Biochemist: The target is a polysaccharide deacetylase family protein from Bacteroidota: MYLVRTPAPVSWLYPKLLWHGDRDRKVVYLTFDDGPVPEATPWVLDRLASHGAQATFFCVGSNADAYPELVERIRAEGHGIGGHTWDHRNGRKEQDRAYFRSVISCQNALATHLFRPPYGRLNRHQMHLLSRRYCIVMWDVLSGDFDARCSPDRCARNVLFHARNGSIVVFHDSVKAWPRLREALPRVLTDLQEQGYSFEALPGSTTDLPDSFQASMPPTRS

The starting nanobody, numbered sequentially along its chain, is: QVQLQESGGGLVQAGGSLRLSCAASGRTSDVPGMGWFRQAPGKEREFVATIRWDDDITYYTDSVKGRFTISRDNAKNTVYLQMNSLKPDDTAVYYCAAYAFSSGDDDGFVLTGYWGQGTQVTVSS

Structural biologist: All structures and binding outcomes here are computed predictions, not measurements.

Biochemist: Does F109P, in the binder's CDR3, hurt binding?

Structural biologist: No, predicted binding is essentially unchanged. Phenylalanine reaches a broad target patch including Y119, W139, V170 and H172. Proline keeps W139 and picks up L142 and F146, while the binder's V110 gains a backbone hydrogen bond with target Y119, perhaps compensating. The starting design remains the reference.

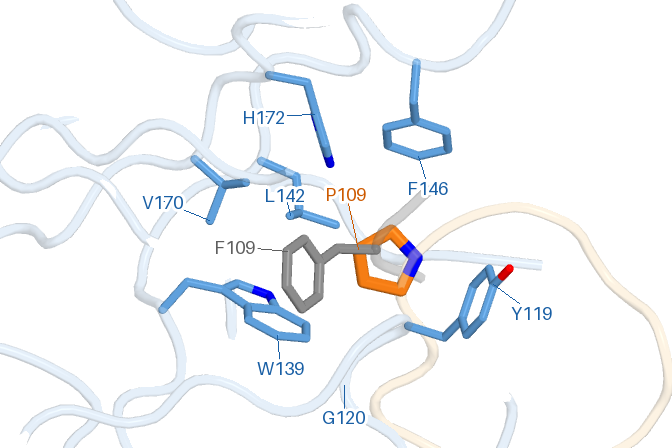
F109P near target Y119, W139 and F146, with the old side chain gray, the new one orange and target residues blue. Each close-up shows one of several predicted models, with close polar atoms joined by dashes; a bond that most other predictions lack is treated as absent in the text.

Biochemist: Does G104P reduce affinity for the target?

Structural biologist: No, predicted affinity stays about level. This CDR3 glycine has no consistent target contact, and the proline variant's placement is too uncertain to interpret. The reference stands.

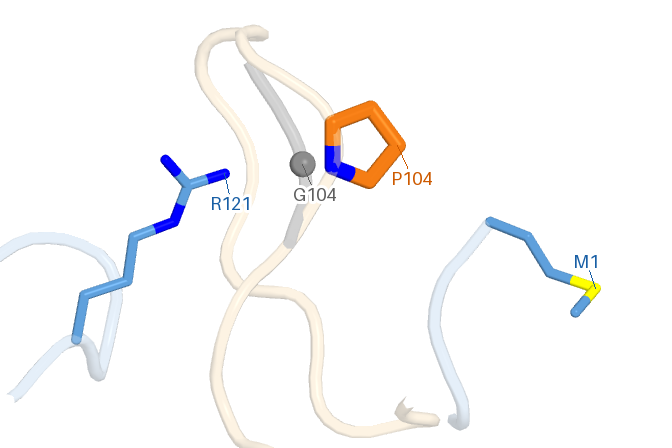
G104P with target M1 and R121.

Biochemist: What's the binding verdict on F109L?

Structural biologist: Indifferent: no real predicted change. Leucine is hydrophobic but smaller than phenylalanine, and its contacts cannot be reliably assigned. Together with proline, it suggests the ring is dispensable, though we keep F109.

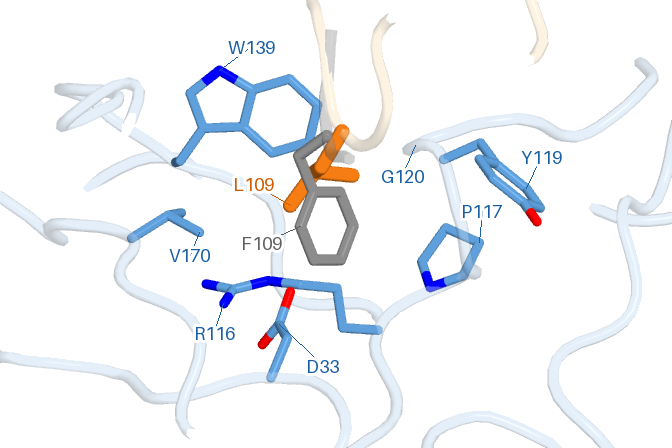
F109L with target R116, Y119 and W139.

Biochemist: Does D30S hurt binding?

Structural biologist: Yes, it hurts predicted binding. D30 in CDR1 forms a salt bridge with target R92, which neutral serine cannot do. That loss may be the cause, although the variant's pose is uncertain. Aspartate stays.

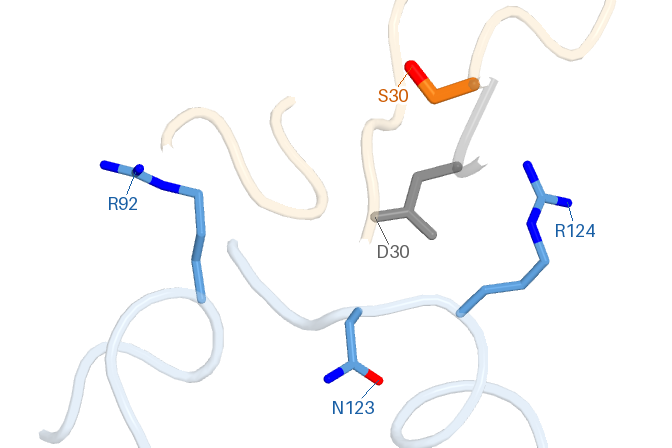
D30S with target R92, N123 and R124.

Biochemist: Does P32I reduce affinity?

Structural biologist: No, it raises predicted affinity. Both residues rest against target Y14 from CDR1, but isoleucine adds a hydrogen bond to it through the backbone, plausibly because it has the amide hydrogen proline lacks. The binder's R52 also gains contact with Y14 and moves its hydrogen bond from the target's W12 backbone to L13. This becomes the reference.

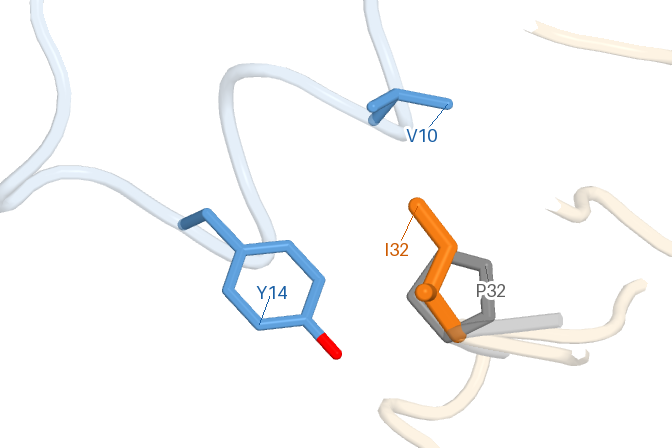
P32I beside target V10 and Y14, with the old binder overlaid on the new pose.

Biochemist: What's the verdict on I32L?

Structural biologist: Unfavorable: weaker predicted binding. Leucine has the same size and backbone amide, so isoleucine's branching close to the backbone may matter for fitting against target Y14. Without a dependable pose for leucine, that is tentative. We retain I32.

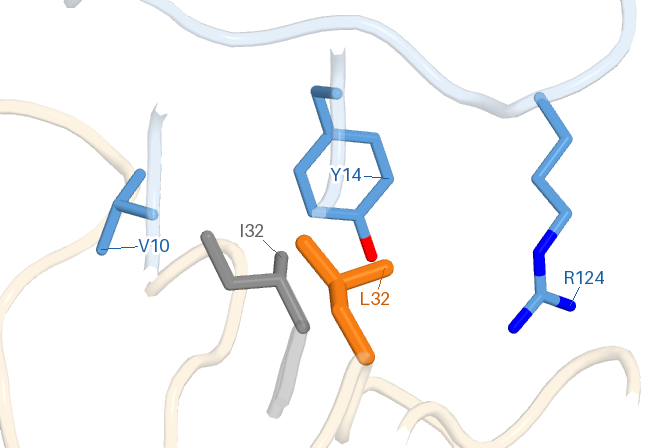
I32L with target V10, Y14 and R124.

Biochemist: Does Y99H hurt binding?

Structural biologist: Yes, the prediction is much worse. Y99 in CDR3 lies against target P7 and V10, nonpolar side chains that suit a broad aromatic ring. Smaller, more polar histidine probably covers them poorly, though its position is unresolved. Tyrosine stays.

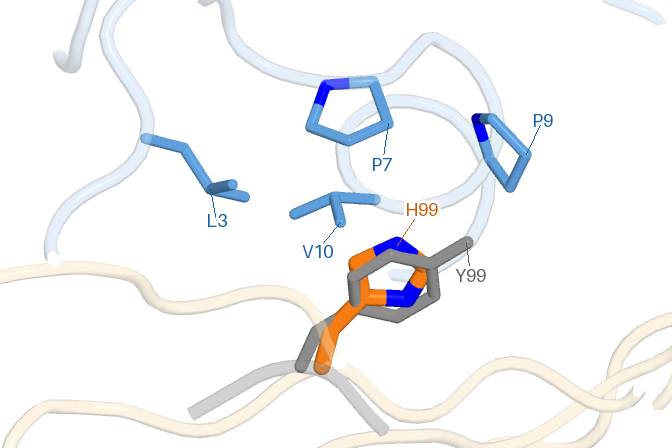
Y99H with target L3, P7, P9 and V10.

Biochemist: Does F101W reduce affinity?

Structural biologist: Yes, it lowers predicted affinity. F101 in CDR3 packs against target R121 and M138, whereas tryptophan only grazes M138 and a few other residues. The binder shifts, gaining a hydrogen bond from G104 to target R121 but losing the backbone bond between its L111 and target L3. The larger ring seems not to fit, so we keep F101.

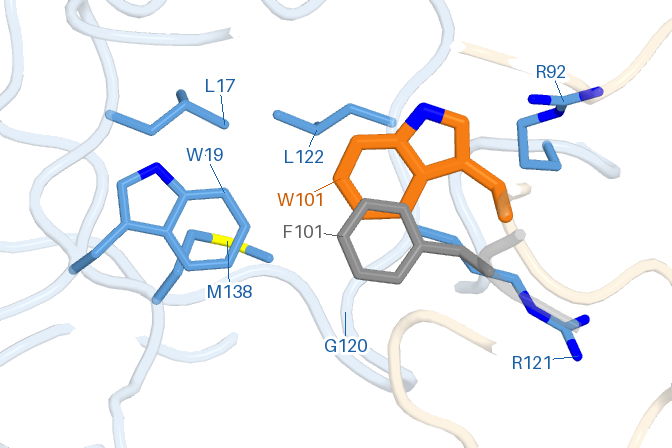
F101W with target L17, R92, R121 and M138.

Biochemist: What's the verdict on T112V?

Structural biologist: Favorable: much stronger predicted binding. Threonine at this CDR3 position touches target M1, while valine touches both M1 and Y2. Exchanging a hydroxyl for a methyl preserves the shape and probably suits these largely nonpolar neighbors better. The new reference carries P32I+T112V.

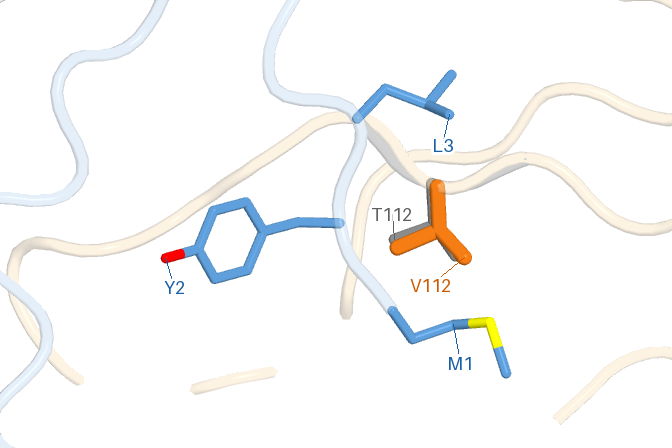
T112V with target M1, Y2 and L3.

Biochemist: Does F101Y hurt binding?

Structural biologist: Yes, it hurts predicted binding badly. In this reference, phenylalanine contacts target G120, R121 and M138. Tyrosine keeps R121 and reaches R92 but leaves the other two, and the binder's L111 loses target V10. As with tryptophan, a larger, more polar ring appears to sit poorly against M138. The substitution is dropped.

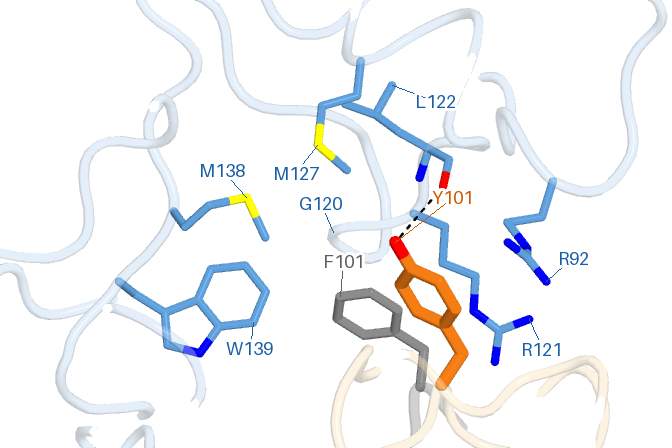
F101Y with target R92, G120, R121 and M138.

Biochemist: Does S102A reduce affinity?

Structural biologist: No, modelled affinity is about the same. This CDR3 serine only brushes target R121, and alanine has no lasting contact, so the hydroxyl seems to contribute little. The binder's F109 gains target M138 without evident benefit, and the reference holds.

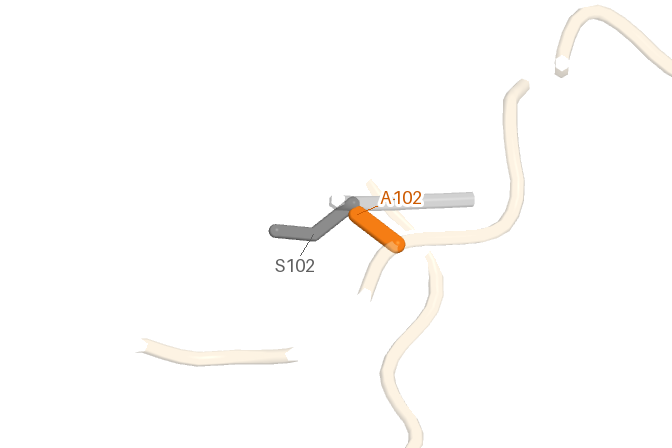
S102A, with no target residue close enough to draw.

Biochemist: What's the verdict on I57S?

Structural biologist: Indifferent: predicted binding hardly moves. I57 in CDR2 skims target L13 and R221, and serine skims only L13. Such marginal contact probably leaves little hydrophobic packing to lose. Binder F109 again picks up target M138, and the reference is unchanged.

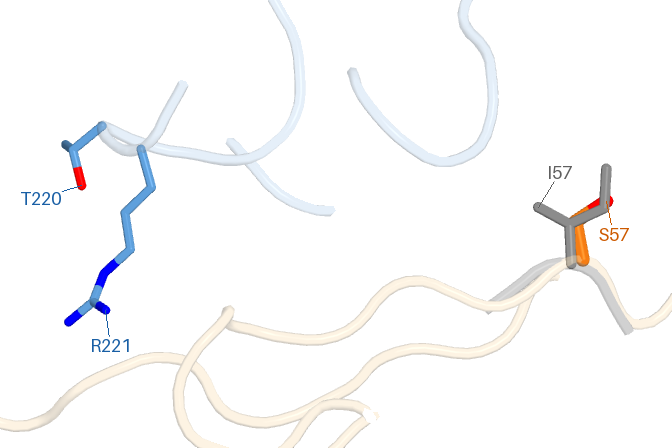
I57S with target T220 and R221.

Biochemist: Does G108S hurt binding?

Structural biologist: No, it is predicted to help. Glycine in CDR3 scarcely reaches target F146, whereas serine packs against it and may also steady the loop. Binder F109 gains target M138 too, but that happened in two neutral trials, so F146 is the likelier explanation. S108 joins the reference.

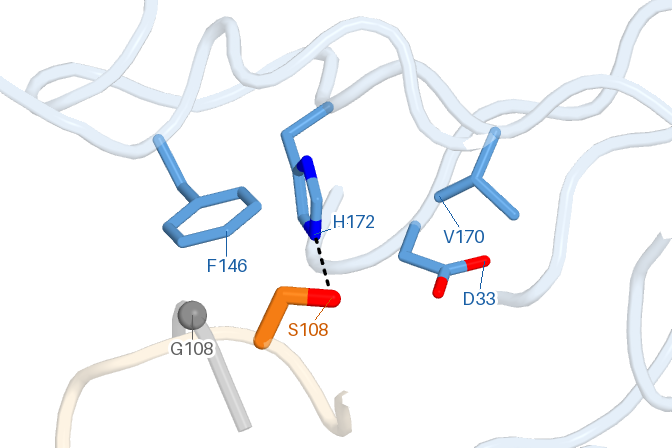
G108S with target D33, F146, V170 and H172.

Biochemist: With S108 in place, does F101Y reduce affinity?

Structural biologist: Yes, predicted affinity again falls sharply. Phenylalanine contacts target M138, while tyrosine contacts G120 instead, and the binder's F109 loses M138 as well. Both tyrosine trials thus suggest that the hydroxyl draws the ring away from a useful hydrophobic contact. F101 stays.

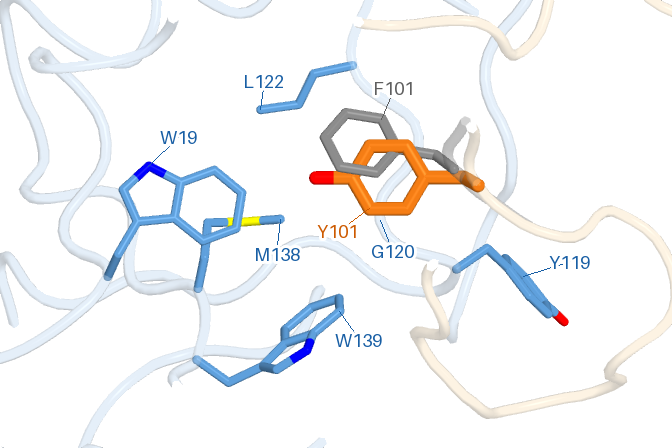
F101Y with target Y119, G120, M138 and W139.

Biochemist: Which design is best overall?

Structural biologist: The one carrying P32I+G108S+T112V, which has a confidently modelled interface and is predicted to bind far better than the start: QVQLQESGGGLVQAGGSLRLSCAASGRTSDVIGMGWFRQAPGKEREFVATIRWDDDITYYTDSVKGRFTISRDNAKNTVYLQMNSLKPDDTAVYYCAAYAFSSGDDDSFVLVGYWGQGTQVTVSS

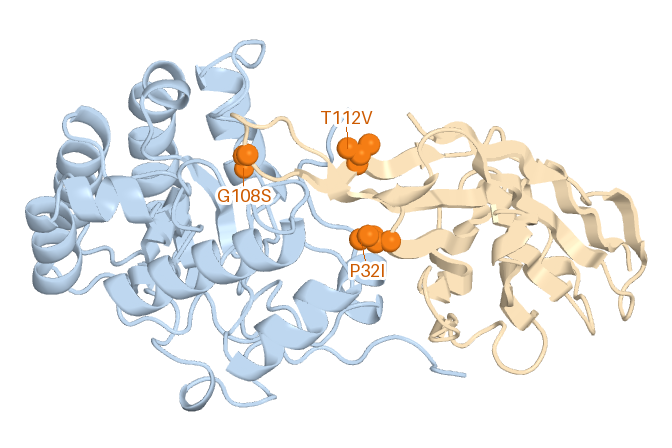
The final complex, with the target pale blue, the binder pale orange and the substituted side chains as orange spheres.

Biochemist: What does this target want from a binder?

Structural biologist: The predictions favor closely fitted, mostly nonpolar contacts from CDR3: Y99 on target L3, P7 and V10, F101 on M138, V112 on M1, and the small S108 against F146. In CDR1 they favor isoleucine at 32, packing and hydrogen bonding with target Y14. They also prefer aspartate to serine at 30, although its salt bridge is absent from the final model.

That model also has the binder's L111 bonded backbone to backbone with target L3, its R52 and Y59 bonded to the target backbone at L13 and W12, and salt bridges from its D55 and D107 to target R124 and K176. No trial tests those binder positions.

Binder positions 57, 102, 104 and 109 tolerate the substitutions tried. The predictions argue against a larger or more polar ring at 101, histidine at 99, and leucine in place of isoleucine at 32.